# Recognition of a GFA Family Protein by a Helical Minibinder

An arginine projects from a loop of the target, a GFA family protein, with a lysine beside it and a methionine on the adjoining strand. Arginine offers a partner two kinds of surface: a charged tip for salt bridges and a hydrocarbon stem for packing. Variants of an 88-residue minibinder were compared at the site around this residue. All structures and binding outcomes described here were computed rather than measured.

Target sequence: MAHDPIDTLGKATRHNMLVKAECSCGNVRYCRSADLMMVYGGGVDPLKLKFDCSRCKPTVKITLIEVHPEHLPKRLMIHKPMKIDGKIHWHTERFRG

Starting binder: GSNEMYEYKKRSGIEVYDYVTEGDKEGVVRILEELYEDDPENFEPNLGDIVQQMFNYMFDELKLSDEKIEEVEDKFEAIAEEFKAENQ

Backbone model:
Amino acid sequence: MAHDPIDTLGKATRHNMLVKAECSCGNVRYCRSADLMMVYGGGVDPLKLKFDCSRCKPTVKITLIEVHPEHLPKRLMIHKPMKIDGKIHWHTERFRG
Amino acid sequence: GSNEMYEYKKRSGIEVYDYVTEGDKEGVVRILEELYEDDPENFEPNLGDIVQQMFNYMFDELKLSDEKIEEVEDKFEAIAEEFKAENQ
Repeated sequence: MAHDPIDTLGKATRHNMLVKAECSCGNVRYCRSADLMMVYGGGVDPLKLKFDCSRCKPTVKITLIEVHPEHLPKRLMIHKPMKIDGKIHWHTERFRG
Repeated sequence: GSNEMYEYKKRSGIEVYDYVTEGDKEGVVRILEELYEDDPENFEPNLGDIVQQMFNYMFDELKLSDEKIEEVEDKFEAIAEEFKAENQ
């Protein structure tokens, strides 16, 4: 039995976690750890990610959320980064698991 | 403090629901145009925020069934995809 701190996107992905980013203005966005890992790398600390909220700088709080398979959140939009030509573009989709 | 952008997105989510259910495609397009013109680089994530507010409204306030929520989502997506195709 091992308790590793979840301080990398790789570990967060292994535990099927969402990354929740809360802006002080009230706006909240969720990302899959796996989607972030594909762009930023598995060695990156998810709590060190920079989520740019141009109207509400700075974004102030990141937390990790466990997903329970029997009670998947419904009506949740997921933000997904995609690297195209060295530039990161953000896509949204309905969270289905 | 100032949370004008959050309140704008919340209000816009309610308006999108109203326009979609009324069959007012032009109303939805006006909201999308305003969002795109205000911040074209962040159009898609900001739209995602508005959709999230529309879901919150339908579930938390209107108490709609999952089937009805999905019906509204499908109608909205058809309009939004057409808008994105014309503005890319």

In the starting model, binder helix 3 lay across the target's strands, helices 3 and 4 met at the loop arginine, Arg75, and helices 1 and 2 reached target Arg55. Each trial modified the reference, meaning the best design up to that point, and was judged against it.

## Trial 1: Pro45→Leu/Val51→Met/Phe59→Asp

Binder Pro45, Val51 and Phe59, all in helix 3, rested against target Trp90, Met77 and Arg75, respectively. In the prediction, the triple mutant looked like a step backward and was set aside.

Leu45 reached further, to target Arg29 and His79, Met51 kept its partner, and Asp59 formed a salt bridge with target Arg75. However, binder Glu44 lost its hydrogen bond and packing with target His91. That loss may have outweighed the gains, although no single mutation could be blamed.

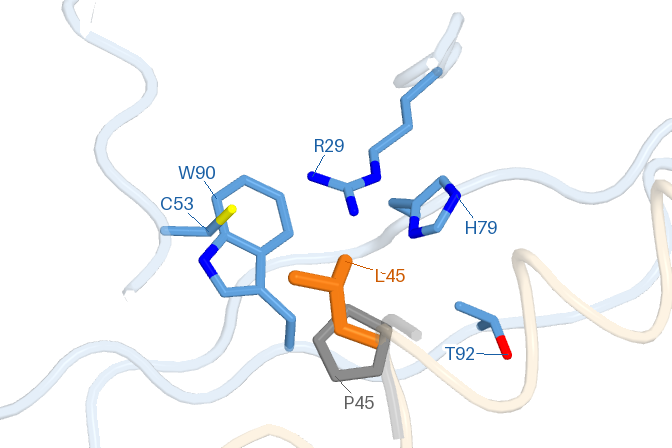
Pro45→Leu, with the old side chain in gray, the new one in orange, and target residues including Arg29, His79 and Trp90 in blue. Throughout, dashed lines are the polar contacts of just the one model drawn; the text follows the consensus of the predictions, so the two can differ.

## Trial 2: Asn3→Asp/Ile69→Met/Glu73→Phe

Binder Asn3 grazed target Cys25, while in helix 4 Ile69 leaned on target Arg75 and Glu73 paired with target Arg94. With all three replaced, the binder's hold was predicted to loosen sharply, and the variant was dropped.

No reliable pose emerged. Removing an acid from beside an arginine was one plausible cause, but its effect could not be separated from the others.

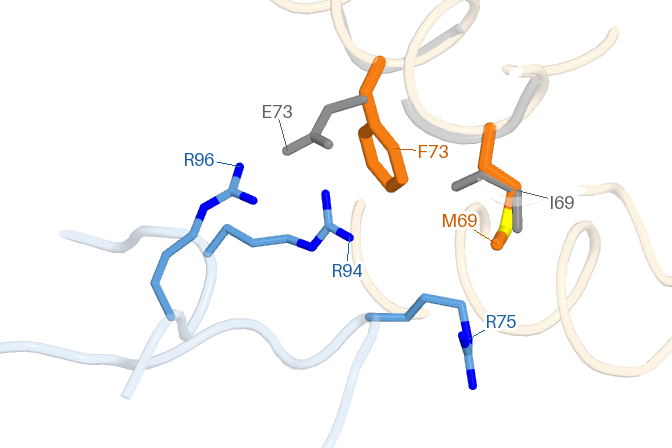
Glu73→Phe and Ile69→Met, overlaid on the reference pose near target Arg75, Arg94 and Arg96.

## Trial 3: Asp66→Ser

Asp66, in binder helix 4, made salt bridges with target Lys74 and Arg75. Once serine was introduced, the modelled interaction weakened greatly, so aspartate stayed.

The variant could not be placed with confidence. Serine, short and neutral, probably failed to engage these basic side chains.

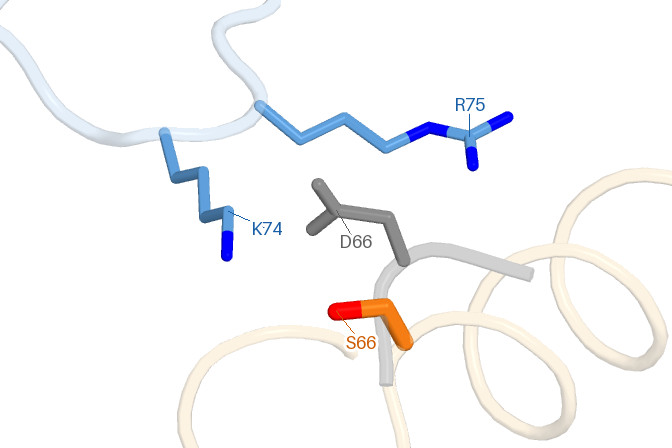
Asp66→Ser beside target Lys74 and Arg75.

## Trial 4: Gln52→Gly

From binder helix 3, Gln52 hydrogen-bonded to the backbone of target Arg75 and Met77 and lay against Leu76 and Met77. According to the structural model, glycine decreased binding severely, and it was not kept.

The binder's position became uncertain. Glycine has no side chain to make those bonds, and its flexibility may also have destabilized the helix.

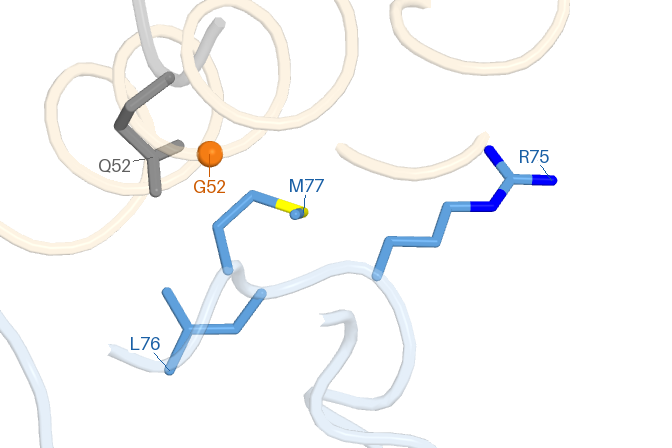
Gln52→Gly facing target Arg75, Leu76 and Met77.

## Trial 5: Glu44→Ala/Phe59→Met/Glu73→Arg

Binder Glu44 hydrogen-bonded to target His91, Phe59 touched target Arg75, and Glu73 paired with target Arg94. As modelled, this mutant looked like a long step backward and was discarded.

It yielded no dependable complex. A positive charge facing target Arg94 and the loss of the histidine bond were both possible causes.

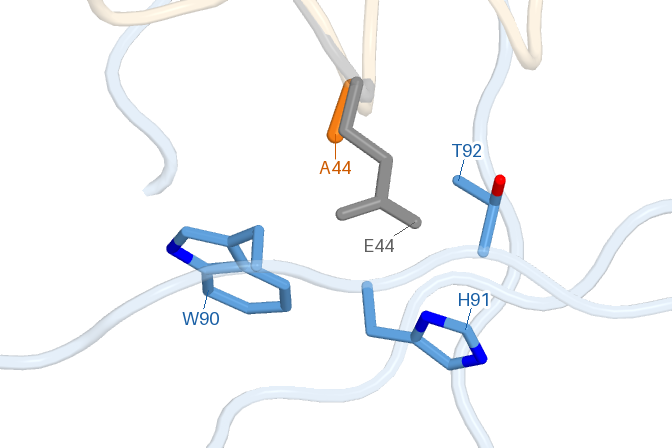
Glu44→Ala, overlaid on the reference pose near target Trp90, His91 and Thr92.

## Trial 6: Gln52→Tyr

An aromatic ring replaced the amide through which binder Gln52 met the target backbone. With tyrosine present, the predicted hold slackened drastically, and the starting design remained the reference.

No trustworthy pose was found. Together with the glycine result, this suggested that the position needed a hydrogen-bonding group of suitable shape, for which bulk was no substitute.

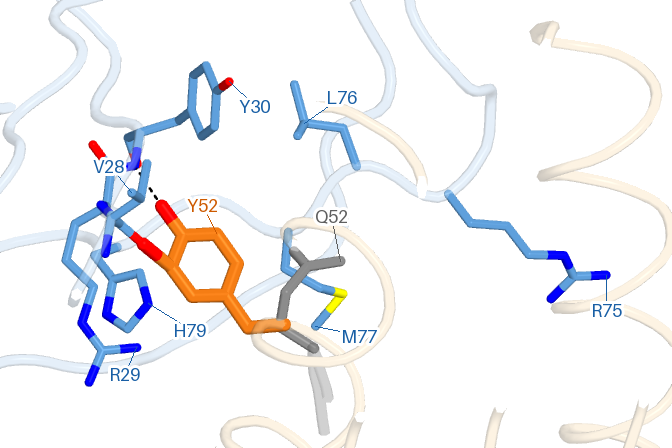
Gln52→Tyr among target residues including Arg29, Leu76, Met77 and His79.

## Trial 7: Asn3→Asp

Asn3, in the binder's opening loop, only brushed target Cys25. Once aspartate was introduced alone, the computed interaction persisted essentially unaltered, and the mutation was not retained.

Asp3 remained just as peripheral, although binder Tyr6 gained contact with target Asn27. The loss in trial 2 therefore probably arose in helix 4.

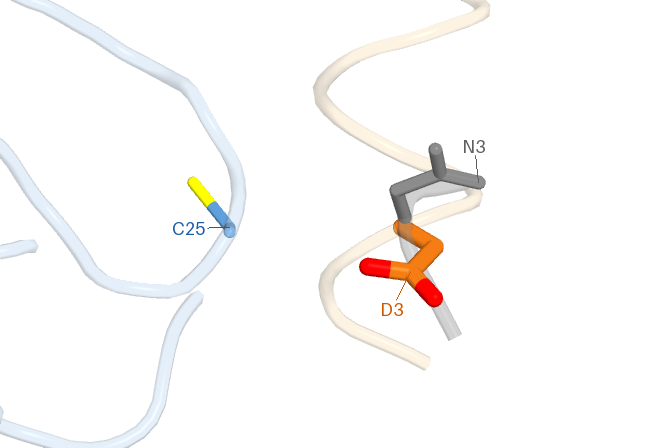
Asn3→Asp near target Cys25.

## Trial 8: Ile69→Val

Binder Ile69, which rested on target Arg75, was shortened by one carbon. According to the model, this increased binding greatly, and the variant became the reference.

Val69 still touched the arginine, which gained salt bridges to binder Glu70 and Glu73 and lost the one to Asp66. The altered shape may have let Arg75 settle differently among these acids, though the contacts only partly explained so large an effect.

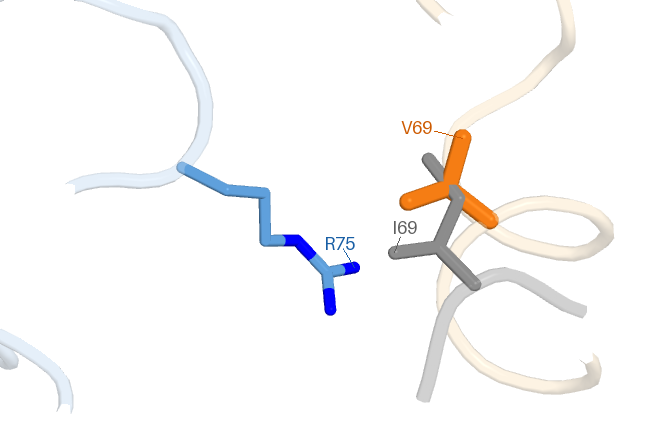
Ile69→Val against target Arg75.

## Trial 9: Phe59→Asp

In the new reference, binder Phe59 lay against target Lys74 and Arg75. The aspartate mutant looked like an improvement in the prediction and was carried forward with Val69.

Asp59 stayed against Lys74 and added a salt bridge to Arg75. Binder Asp66 regained bridges to both, while binder Glu73 released Arg75. An acid apparently suited this basic loop better than a ring did. In trial 1, the accompanying mutations or the different background had presumably masked that benefit.

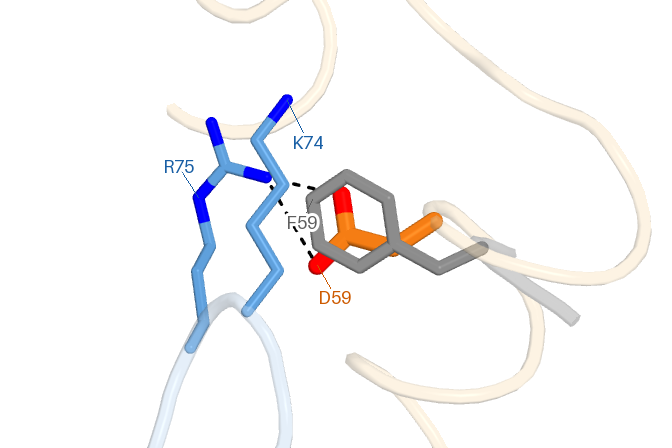
Phe59→Asp beside target Lys74 and Arg75.

## Trial 10: Lys9→Tyr

Lys9, in binder helix 1, held a positive charge close to target Arg29. With tyrosine there, the binder's grip was expected to stay about the same, and the reference stood.

Tyr9 leaned on target Asn27, and binder Met5 reached target Cys56. The repulsion that was removed had perhaps been weak, since a flexible lysine can turn toward solvent.

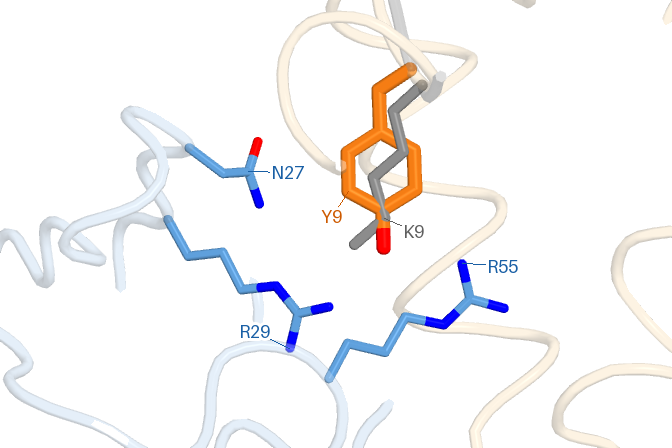
Lys9→Tyr near target Asn27, Arg29 and Arg55.

## Trial 11: Phe55→Tyr

Binder Phe55, in helix 3, sat among target Arg75, Met77 and Arg94. Once a hydroxyl was added to the ring, the predicted interaction was little changed, so phenylalanine stayed.

Tyr55 kept the same neighbors and made no new hydrogen bond, suggesting that the hydroxyl was accommodated but unused.

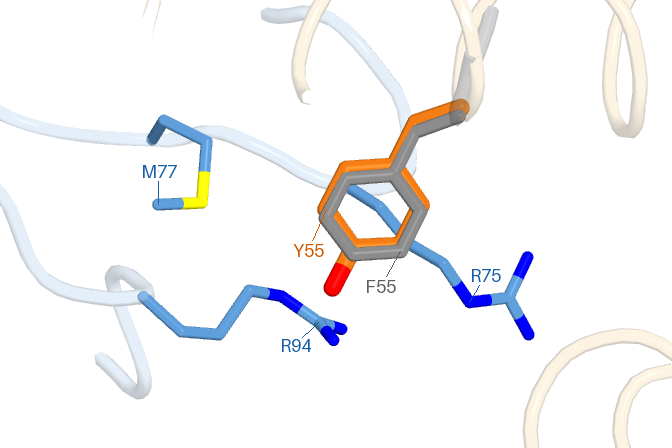
Phe55→Tyr among target Arg75, Met77 and Arg94.

## Trial 12: Phe55→Leu

The same binder ring, between the target's methionine and arginines, was exchanged for an aliphatic branch. In the structural model, leucine left binding roughly unaffected, and it was not adopted.

Leu55 lost target Arg94 but kept Arg75 and Met77. Aromatic character therefore appeared dispensable.

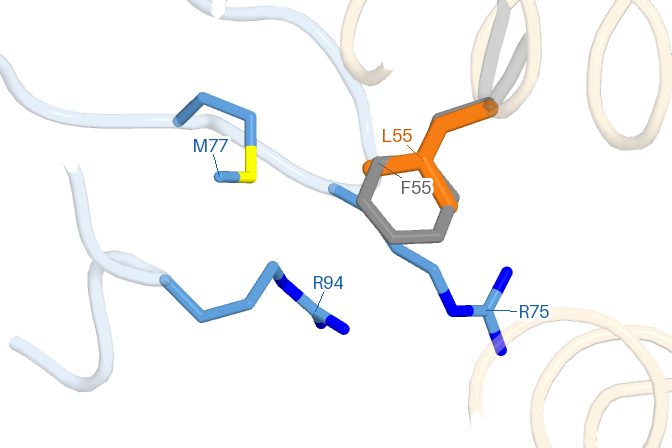
Phe55→Leu with target Arg75, Met77 and Arg94.

## Trial 13: Asp66→Asn

Binder Asp66, salt-bridged to target Lys74 and Arg75, was replaced by its neutral amide. The computed result looked like a wash, and the reference was unchanged.

Asn66 hydrogen-bonded to both partners. Compared with serine, this suggested that polar reach mattered more than charge, although serine had been tested before Val69 and Asp59 were present.

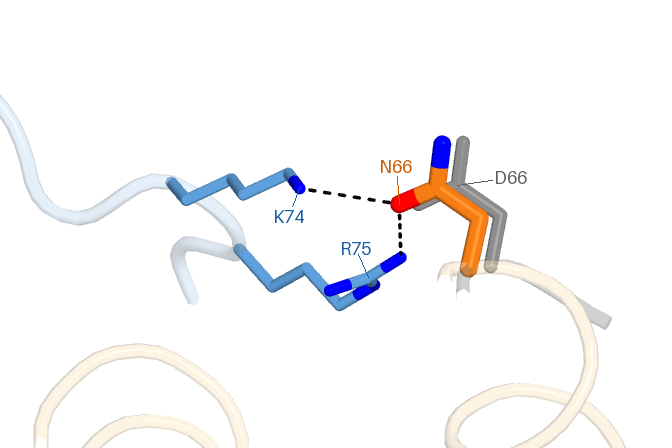
Asp66→Asn facing target Lys74 and Arg75.

## Trial 14: Phe55→Ala

Binder Phe55, which spanned target Arg75, Met77 and Arg94, was cut back to a methyl group. With alanine present, the predicted hold loosened, and the mutation was rejected.

Ala55 touched only Arg75, while binder Met5 gained contact with target Cys25. Because leucine had given up Arg94 without evident cost, the lost packing against Met77 was the likelier cause.

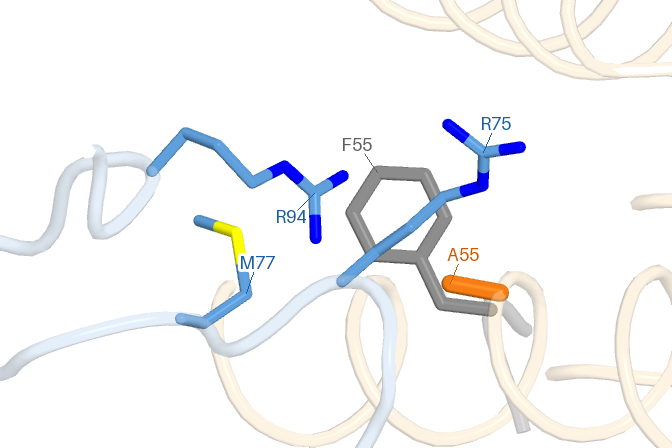
Phe55→Ala opposite target Arg75, Met77 and Arg94.

## Trial 15: Val69→Trp

Binder Val69 made a compact contact with target Arg75. Once tryptophan was introduced, the modelled interaction continued much as before, and valine was kept.

Trp69 covered target Arg75 and Arg94, but binder Glu73 lost its salt bridge to Arg94, so gain and loss may have cancelled. Tolerance of this large ring also argued that small size alone did not explain valine's advantage over isoleucine.

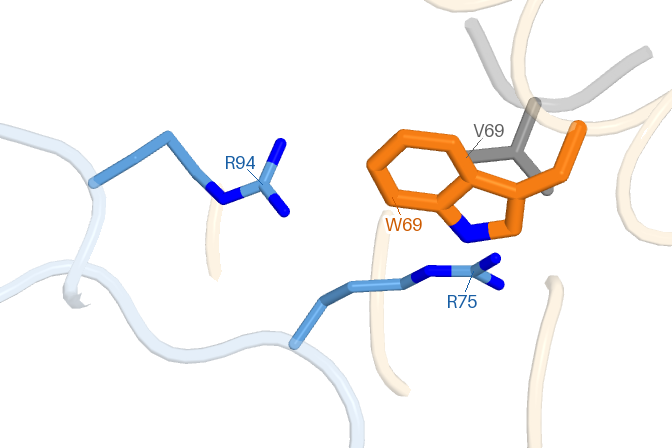
Val69→Trp near target Arg75 and Arg94.

## Trial 16: Asp59→Trp

Binder Asp59 touched target Lys74 and paired with Arg75. According to the model, tryptophan decreased binding steeply, so aspartate remained.

Trp59 kept only the lysine contact, and binder Gln52 drew away from target Pro73. Losing the salt bridge probably accounted for part of the decline, and the bulky ring may have added to it.

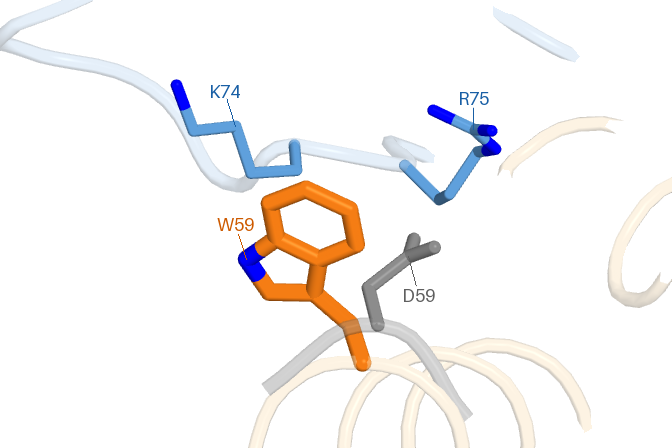
Asp59→Trp beside target Lys74 and Arg75.

## Trial 17: Glu4→Ser/Lys9→Tyr/Gln52→Asn

Binder Glu4, in helix 1, had no lasting target contact, Lys9 lay near target Arg29, and Gln52 bonded to the backbone of target Arg75 and Met77. In the prediction, the mutant looked like an improvement, and all three mutations entered the reference.

Ser4 stayed clear of the interface, Tyr9 rested on target Asn27, and Asn52 kept only the backbone bond and packing at target Met77. Binder Met5 and Tyr6 gained contacts with target Cys56 and Asn27, respectively, and the backbone of binder Pro45 hydrogen-bonded to target His79. Tyr9 alone had been neutral. The shorter amide may have let helix 3 seat differently, but the credit could not be assigned.

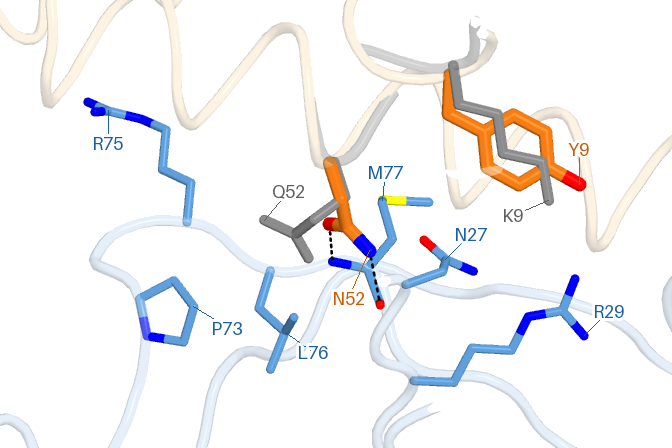
Gln52→Asn and Lys9→Tyr with target residues including Asn27, Arg29, Arg75 and Met77.

## Trial 18: Asp49→Leu/Val51→Ala/Glu73→Val

Binder Asp49, in helix 3, hydrogen-bonded to target Asn27 and paired with Arg29. Binder Val51 touched target Met77, and Glu73 paired with target Arg94. With these three mutations present, the hold was predicted to loosen greatly, and none was kept.

Leu49 and Val73 merely lay against target Asn27 and Arg94, Ala51 scarcely reached Met77, and helix 1 shed contacts. The lost salt bridges were a likely cause, evidently not offset by new packing along helix 3, although the mutations were not tested separately.

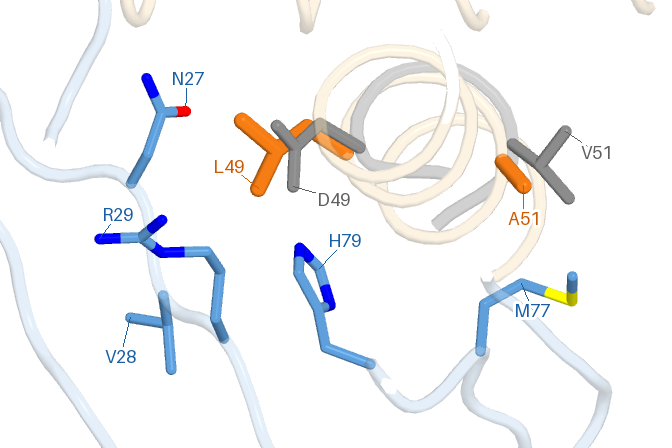
Asp49→Leu and Val51→Ala near target Asn27, Arg29, Met77 and His79.

## The final design

The best design was that of trial 17, carrying Glu4→Ser/Lys9→Tyr/Gln52→Asn/Phe59→Asp/Ile69→Val. It was predicted to bind far better than the start, with a confidently modelled interface.

Final binder: GSNSMYEYYKRSGIEVYDYVTEGDKEGVVRILEELYEDDPENFEPNLGDIVNQMFNYMDDELKLSDEKVEEVEDKFEAIAEEFKAENQ

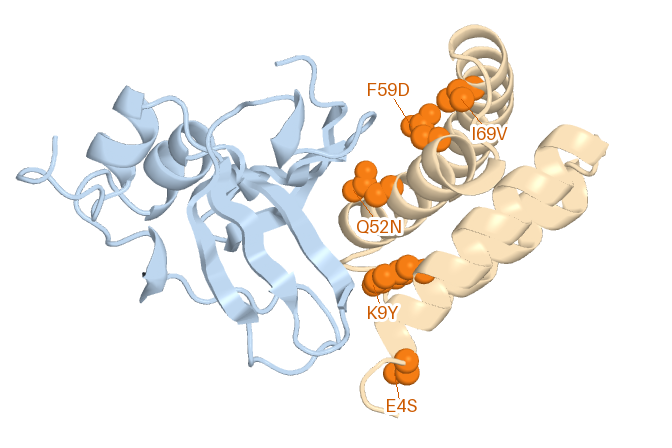
The whole final complex, with the target in pale blue, the binder in pale orange, and side chains that differ from the start as orange spheres.

## What the target wants from a binder

Around target Lys74 and Arg75, the predictions favored aspartate at binder position 59, aspartate or asparagine at 66, and valine at 69, where tryptophan served about as well. At target Met77, they favored an amide at binder position 52 to bond with the backbone, and a hydrophobic side chain of at least leucine's size at 55.

The best design also kept binder Glu44, Asp49, Val51 and Glu73, facing target His91, Arg29, Met77 and Arg94, respectively, though the evidence for these came only from combined mutations. Binder positions 3 and 9 tolerated the substitutions tried. The predictions disfavored glycine or tyrosine at 52, alanine at 55, aromatic rings at 59, serine at 66, and every combination that removed the acid at 44, 49 or 73.